# A nanobody against a DUF86 protein from Actinomyces

The surface this nanobody covers is mostly helical, with a short loop and a mixture of hydrophobic and charged side chains. It belongs to the target, a DUF86 domain-containing protein from Actinomyces.

Target sequence: MTPTSRTPLELIDEALYHFEAAQAYAQRDITDPMTLDAISLRLAAGIEAFGALPPRLRDEAAQGEWHLLRGMRNRIAHGYLQVDPTIVSATVQRDVPALVATLRSLHQRLSSN

Starting nanobody: EVQLVESGGGLVQPGGSLTLSCAASGFTVSSYVMAWYRQAPGKKRELVAAIVRNGGTGYMDSVKGRFTISRDNAKNSVYLQMNSLRAEDTAVYYCARLHLFTIGDDSWGQGTLVTVSS

The predicted pose of the binder on its target:
Amino acid sequence: MTPTSRTPLELIDEALYHFEAAQAYAQRDITDPMTLDAISLRLAAGIEAFGALPPRLRDEAAQGEWHLLRGMRNRIAHGYLQVDPTIVSATVQRDVPALVATLRSLHQRLSSN
Amino acid sequence: EVQLVESGGGLVQPGGSLTLSCAASGFTVSSYVMAWYRQAPGKKRELVAAIVRNGGTGYMDSVKGRFTISRDNAKNSVYLQMNSLRAEDTAVYYCARLHLFTIGDDSWGQGTLVTVSS
């Protein structure tokens, strides 16, 4: 098995790609189960990339709350519709914009070095 | 006790500018994600701008390039500079302290009305 070594910038780009897709899907009918499933898959993929960041960058980007974000990822990863749709909706409308803001700031900082 | 007090709202003509202020007490603004939301009549409250703990900022698409969120840690305050105002920017604007990844833990100010009208 070949180990995957993604750079911090590559991981940030992956996380942003997925989180921004989740935001785009959230502009649709968020009460629609297919829309909620698509958002959930994008959140899980974004959090996976986010979680692979070096711990200090990851903890900064998560505003000190990585454990809560990881908990959400783990629930989604079980492949069941066990994620509360209210939590998914609130995550995209409140949490994801903040995650995107901090990831873009980190990307700019790391690219300038 | 956590308090957020907004000020700076008012009536302004299209193309005009306003600066909203949010004075915080009971916590340090740099230790939290701070945000401005707005709510127009008959619409859902929507995120306008956020400033995260590391200083990163984010904006809704319709205000990018026109609005700037900032904070002044010495004054424990958050600001929203609004330029090139349009009629669709008319709303009550709220300052918020966010607890990410949780439900119901956010703190809100009372709101300040911005009216953009000829």
């Amino acid at each position: 098995m070949t180990p995957t070594s993604r750079t911090p910038l590559e991981l940030i780009d992956e996380a942003l790609y997925h989180f921004e897709a989740a935001q785009a899907y959230a502009q649709r009918d968020i009460t629609d189960p297919m829309t909620l499933d698509a958002i959930s898959l994008r959140l899980a993929a974004g959090i996976e990339a986010f979680g692979a960041l070096p711990p200090r960058l990851r903890d900064e980007a998560a505003q000190g709350e990585w454990h809560l974000l990881r908990g959400m990822r783990n629930r989604i990863a079980h492949g069941y519709l066990q994620v509360d749709p209210t939590i998914v909706s609130a995550t995209v409308q409140r949490d994801v914009p903040a995650l995107v803001a901090t990831l873009r700031s980190l990307h700019q900082r790391l690219s300038s070095n | 006790e956590v308090q957020l007090v907004e000020s700076g709202g008012g009536l302004v003509q299209p193309g005009g500018s306003l600066t909203l202020s949010c004075a915080a007490s009971g916590f340090t603004v740099s230790s939290y994600v701070m945000a401005w939301y707005r709510q127009a009549p008959g619409k859902k409250r929507e995120l306008v701008a956020a400033i995260v703990r590391n200083g990163g900022t984010g904006y809704m698409d319709s205000v990018k390039g026109r609005f700037t969120i900032s904070r002044d840690n010495a004054k424990n305050s958050v600001y929203l500079q609004m330029n090139s105002l349009r009629a669709e920017d008319t709303a009550v604007y709220y300052c918020a302290r966010l607890h990410l990844f949780t439900i119901g833990d956010d703190s809100w100010g009372q709101g300040t009305l911005v009216t953009v009208s000829s």

Every structure here, and every gain, loss or lack of change in binding, is computed rather than measured. Numbering runs sequentially along each chain, without an antibody scheme. Each mutant is made from, and compared with, the working design, meaning the best one so far.

## The CDR3 loop

Problem: After Thr102Ser, does the binder hold the target more or less avidly?

Solution: Apparently neither; predicted binding is about the same, and the working design keeps threonine. The binder's Thr102 makes a backbone hydrogen bond to target Arg94, whereas serine only grazes that residue. Binder Leu100 gains a contact with target Gln63, which may offset the loss.

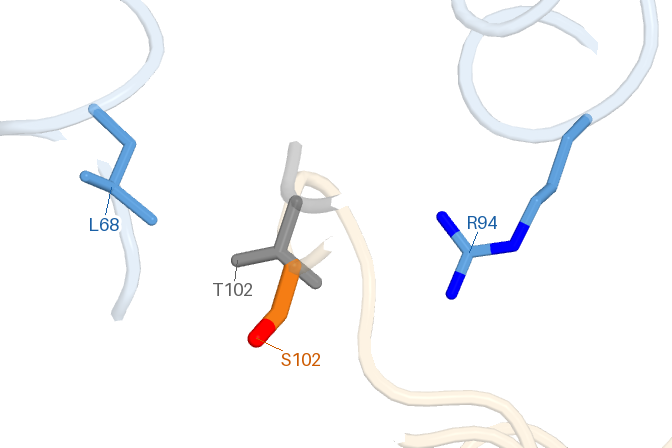
Thr102Ser, with the old side chain in gray, the new one in orange, and target Leu68 and Arg94 in blue. The close-ups each come from a single predicted structure, whose polar contacts are dashed; a bond that most other predictions lack is treated as absent in the text.

Problem: What happens to binding when the binder carries Asp106Trp?

Solution: It is predicted to deteriorate sharply. Asp106 forms a salt bridge with target Arg94, and the mutant has no reliable placement on the target. Replacing the negative charge with a bulky neutral ring probably removes an important attraction.

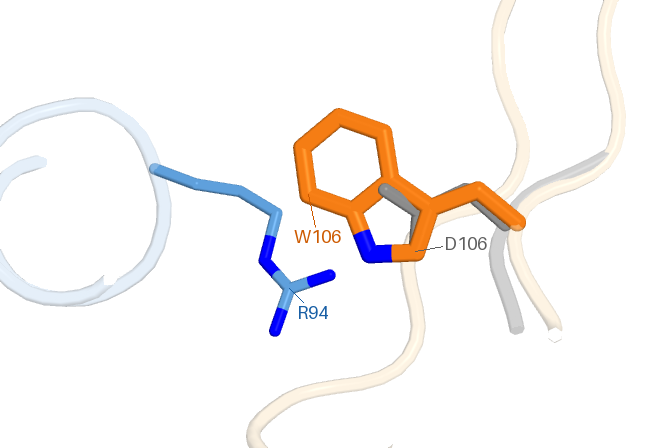
Asp106Trp, overlaid on the earlier pose beside target Arg94.

Problem: Is Ile103Gly harmful or helpful to the complex?

Solution: Very harmful, by prediction. Ile103 rests against target Ile87, while the glycine mutant cannot be positioned with confidence. Glycine offers no side chain for packing and may also make CDR3 too flexible.

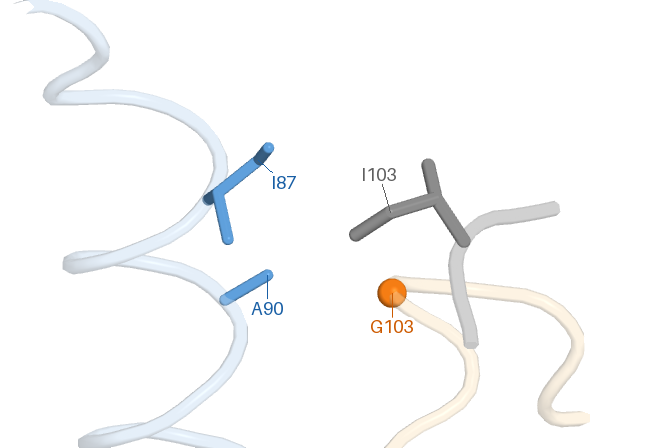
Ile103Gly near target Ile87 and Ala90.

## Where CDR2 and CDR3 meet the target's loop and helices

Problem: Is binding preserved, improved or reduced following Arg53Tyr/Leu100His?

Solution: Greatly reduced in the prediction, which yields no convincing complex. In the working design, CDR2's Arg53 lies against target Gln63, with hydrogen bonds involving the backbone of each, and CDR3's Leu100 touches target Asp95 and Ala98. Either new ring could disturb this fit, and their effects cannot be separated.

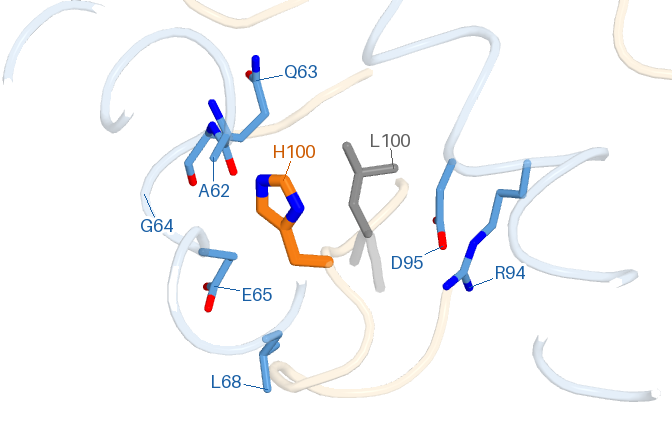
Leu100His, overlaid on the earlier pose near target Gln63, Leu68, Arg94 and Asp95.

Problem: With Val52Tyr/Arg53Asp, does the nanobody bind more or less avidly?

Solution: Far less avidly, the computation suggests, and where it would sit is unclear. Val52 in CDR2 normally nestles against target Ala98, Ala101 and Thr102. Tyrosine may crowd that patch, while aspartate shortens the side chain facing target Gln63 and reverses its charge. Either or both could be responsible.

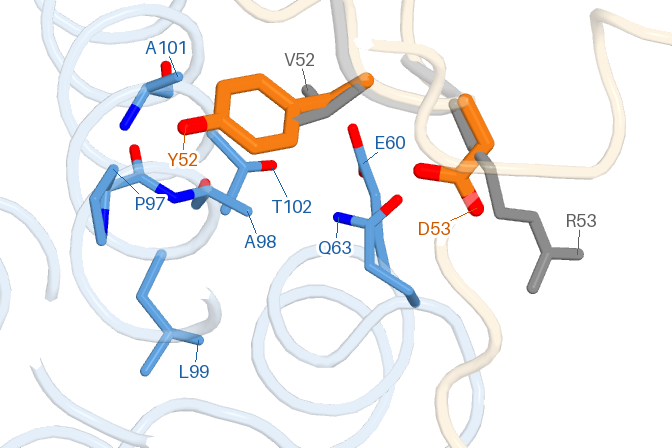
Val52Tyr/Arg53Asp, overlaid on the earlier pose near target Glu60, Gln63, Ala98 and Thr102.

Problem: What becomes of binding with Val52Phe alone?

Solution: Predicted binding falls steeply. Valine's contacts with the target helix give way to an uncertain arrangement, even with binder Arg53 intact. Both aromatic mutants at position 52 fare badly, which suggests that the space suits a small side chain.

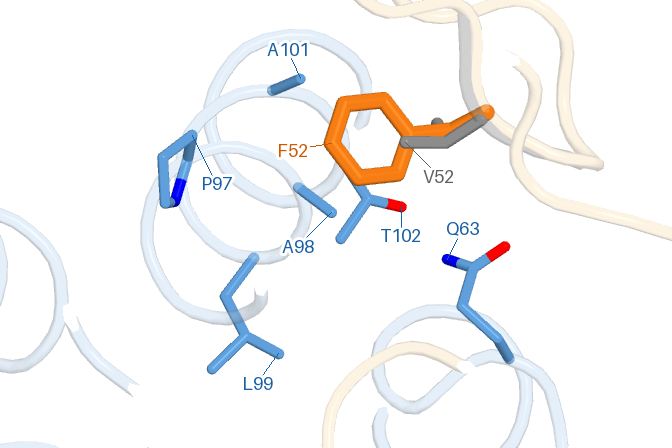
Val52Phe, overlaid on the earlier pose against target Ala98, Ala101 and Thr102.

Problem: Does Phe101Tyr harm or help the complex?

Solution: It is predicted to help, and it joins the working design. Phe101 in CDR3 lies among target Glu65, Leu68, Leu69, Asp95 and Leu99, with a backbone hydrogen bond to Asp95. Tyrosine keeps all of this, adds packing against target Ala62 and hydrogen-bonds to that residue's backbone. The likely benefit is a hydroxyl that finds a polar partner while the ring stays among the leucines.

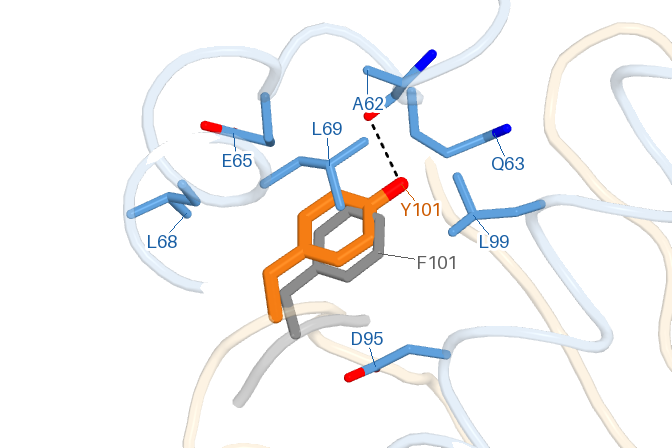
Phe101Tyr among target Ala62, Glu65, Leu68, Leu69, Asp95 and Leu99.

## CDR1 and CDR2, from target Gln63 to Pro97

Problem: Following Val33Tyr, is binding preserved, improved or reduced?

Solution: Heavily reduced, as modelled. Val33 in CDR1 touches target Gln63, but with tyrosine no dependable bound structure emerges. The larger side chain may lack room beside the target's loop.

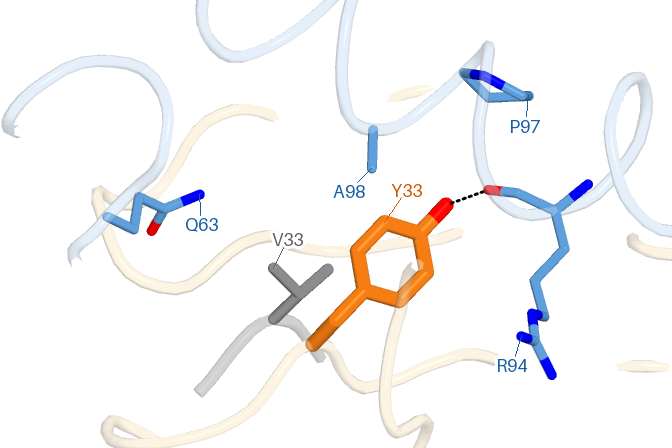
Val33Tyr near target Gln63, Arg94, Pro97 and Ala98.

Problem: After Gly58Asn, is the target bound more or less avidly?

Solution: More avidly, it seems from the prediction, so the working design now carries Gly58Asn/Phe101Tyr. Gly58 in CDR2 only brushes target Ala101. Asparagine reaches target Pro97, packing against it and hydrogen-bonding to its backbone, which plausibly puts an underused position to work.

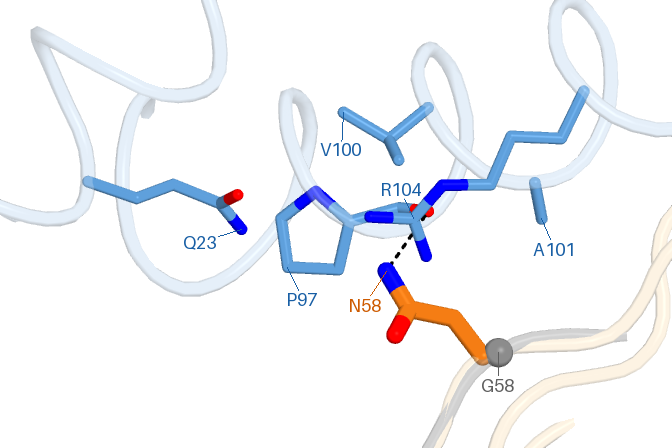
Gly58Asn near target Pro97, Ala101 and Arg104.

Problem: How does binding respond when the binder carries Asn58Gln?

Solution: It is expected to weaken, so asparagine stays. Glutamine, one methylene longer, still touches target Pro97 but exchanges the hydrogen bond to its backbone for one to target Arg104. The contacts alone do not explain why this trade is unfavorable.

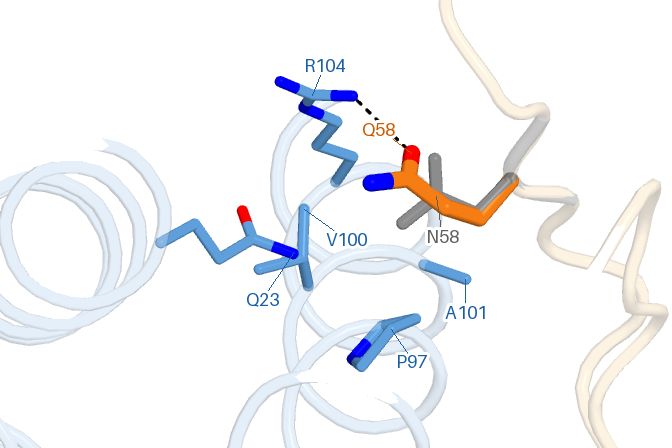
Asn58Gln beside target Pro97, Val100 and Arg104.

## Around target Arg94 and along its helix

Problem: Is Asp106Ser helpful or harmful to the complex?

Solution: Strongly harmful, according to the computation. The salt bridge from Asp106 to target Arg94 is no longer possible, and no clear binding mode is found. Because serine is small and polar, lost charge explains both this and the tryptophan result better than bulk does.

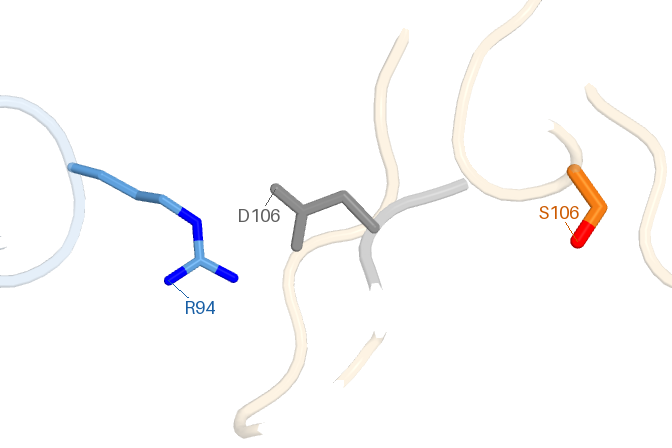
Asp106Ser, overlaid on the earlier pose next to target Arg94.

Problem: Does Asn54His leave binding preserved, improved or reduced?

Solution: Predicted binding is much reduced. Asn54 in CDR2 packs against and hydrogen-bonds to target Glu60 and Thr102, and also bonds to that threonine's backbone. The histidine mutant has no trustworthy fit, perhaps because its ring cannot match the bonding geometry of the compact amide.

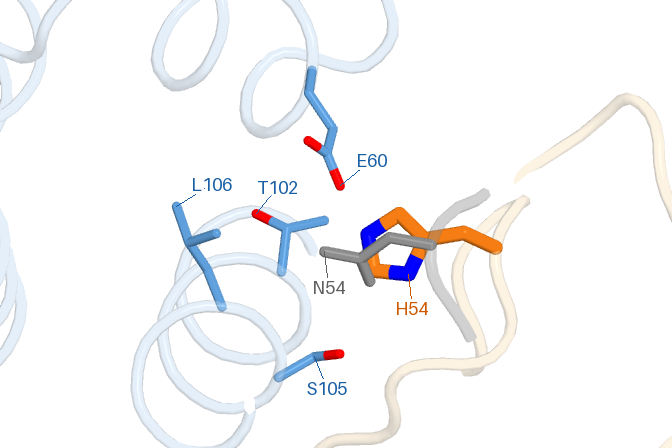
Asn54His near target Glu60, Thr102, Ser105 and Leu106.

Problem: Does Gly56Asn make the nanobody bind more or less avidly?

Solution: Much less avidly in the model, with its position left unresolved. Gly56 in CDR2 makes only glancing contact with target Ala101 and Ser105, so lost contacts do not explain the result. The loop may need glycine's backbone freedom or its small size.

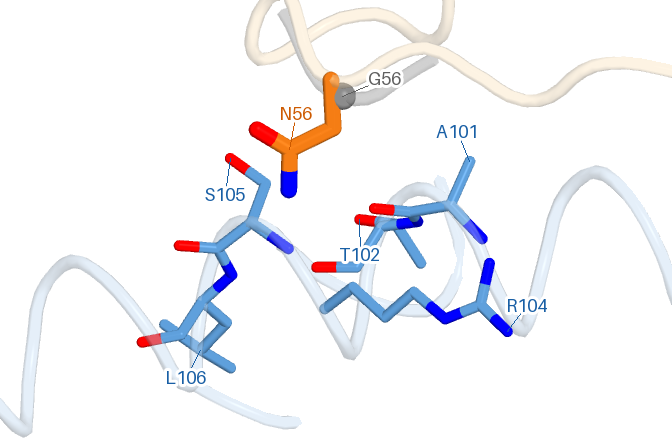
Gly56Asn, overlaid on the earlier pose near target Ala101, Arg104 and Ser105.

Problem: What happens to binding with Asn58Tyr/His99Lys?

Solution: It is predicted to improve, and both substitutions enter the working design. Tyr58 keeps the packing against target Pro97 without asparagine's hydrogen bond, so that bond appears dispensable here. Lys99 in CDR3 makes the same backbone hydrogen bond to target Arg94 as histidine, while binder Leu98 and Asp106 pick up packing against that arginine. A ring against proline or a snugger CDR3 could each help, but neither substitution can be credited alone.

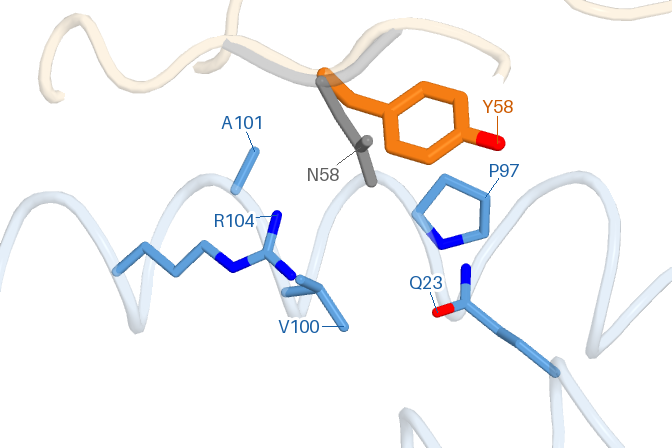
Asn58Tyr near target Pro97, Val100, Ala101 and Arg104.

Problem: Is Asn54Tyr/Leu100Phe harmful or helpful?

Solution: Severely harmful, by prediction, with no settled complex. In the working design, Asn54 hydrogen-bonds to target Glu60, Thr102 and now Ser105, and Leu100 leans on target Ala98. Larger rings could disrupt either site. The Asn54His result makes position 54 a suspect, but position 100 is never changed alone.

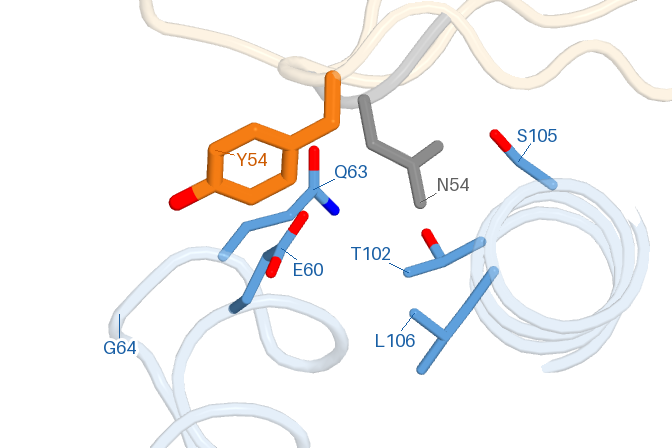
Asn54Tyr near target Glu60, Gln63, Thr102 and Ser105.

Problem: Is binding preserved, improved or reduced after Asp106Ala?

Solution: Computed binding is reduced by a wide margin, and aspartate stays. Asp106 both packs against target Arg94 and pairs with its charge, whereas the alanine mutant cannot be reliably placed. Large, polar and small neutral replacements all fare badly, pointing to the charge as the feature that matters.

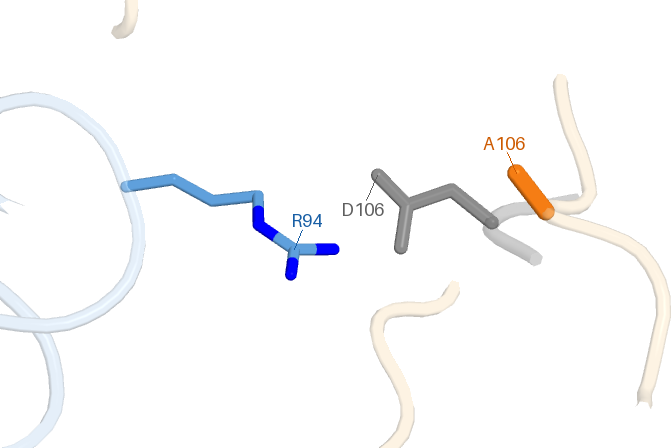
Asp106Ala, overlaid on the earlier pose by target Arg94.

## The whole interface

The best design carries Gly58Tyr/His99Lys/Phe101Tyr. It is predicted to bind far better than the starting nanobody, and its interface is modelled with confidence.

Final nanobody: EVQLVESGGGLVQPGGSLTLSCAASGFTVSSYVMAWYRQAPGKKRELVAAIVRNGGTYYMDSVKGRFTISRDNAKNSVYLQMNSLRAEDTAVYYCARLKLYTIGDDSWGQGTLVTVSS

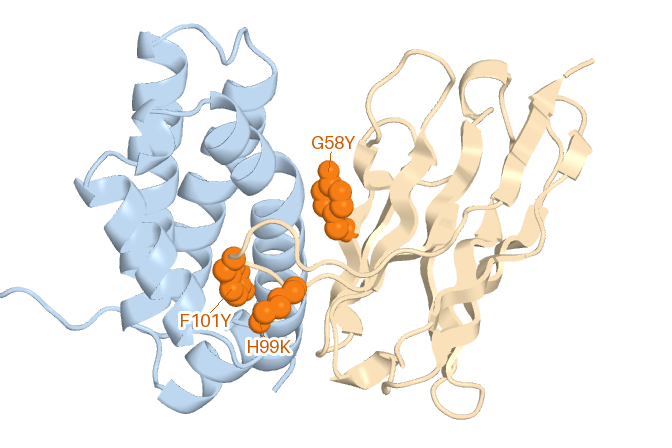
The final complex, with the target in pale blue, the binder in pale orange and the side chains that differ from the start as orange spheres.

In CDR3, the predictions favor a binder that gathers around target Arg94, with a negative side chain at 106, packing from Leu98 and backbone hydrogen bonds from positions 99 and 102, although serine is tolerated at 102. At binder position 101 they favor tyrosine, whose ring meets the target's leucines while its hydroxyl can reach the backbone of target Ala62.

In CDR2, they favor a small hydrophobic residue at 52 and asparagine at 54 for the polar cluster of target Glu60, Thr102 and Ser105. Binder position 58 does well against target Pro97 as asparagine, and better as tyrosine together with Lys99, while glutamine falls short of asparagine. Binder Arg53 and Leu100 are reasonable to keep, though they are tested only in paired substitutions.

The predictions argue against aromatic bulk at binder positions 33, 52 and 54, asparagine in place of Gly56, and loss of the charge at 106. They also disfavor glycine at 103, even though Ile103's contact with target Ile87 is absent from the final complex, a hint that this residue may matter for loop shape.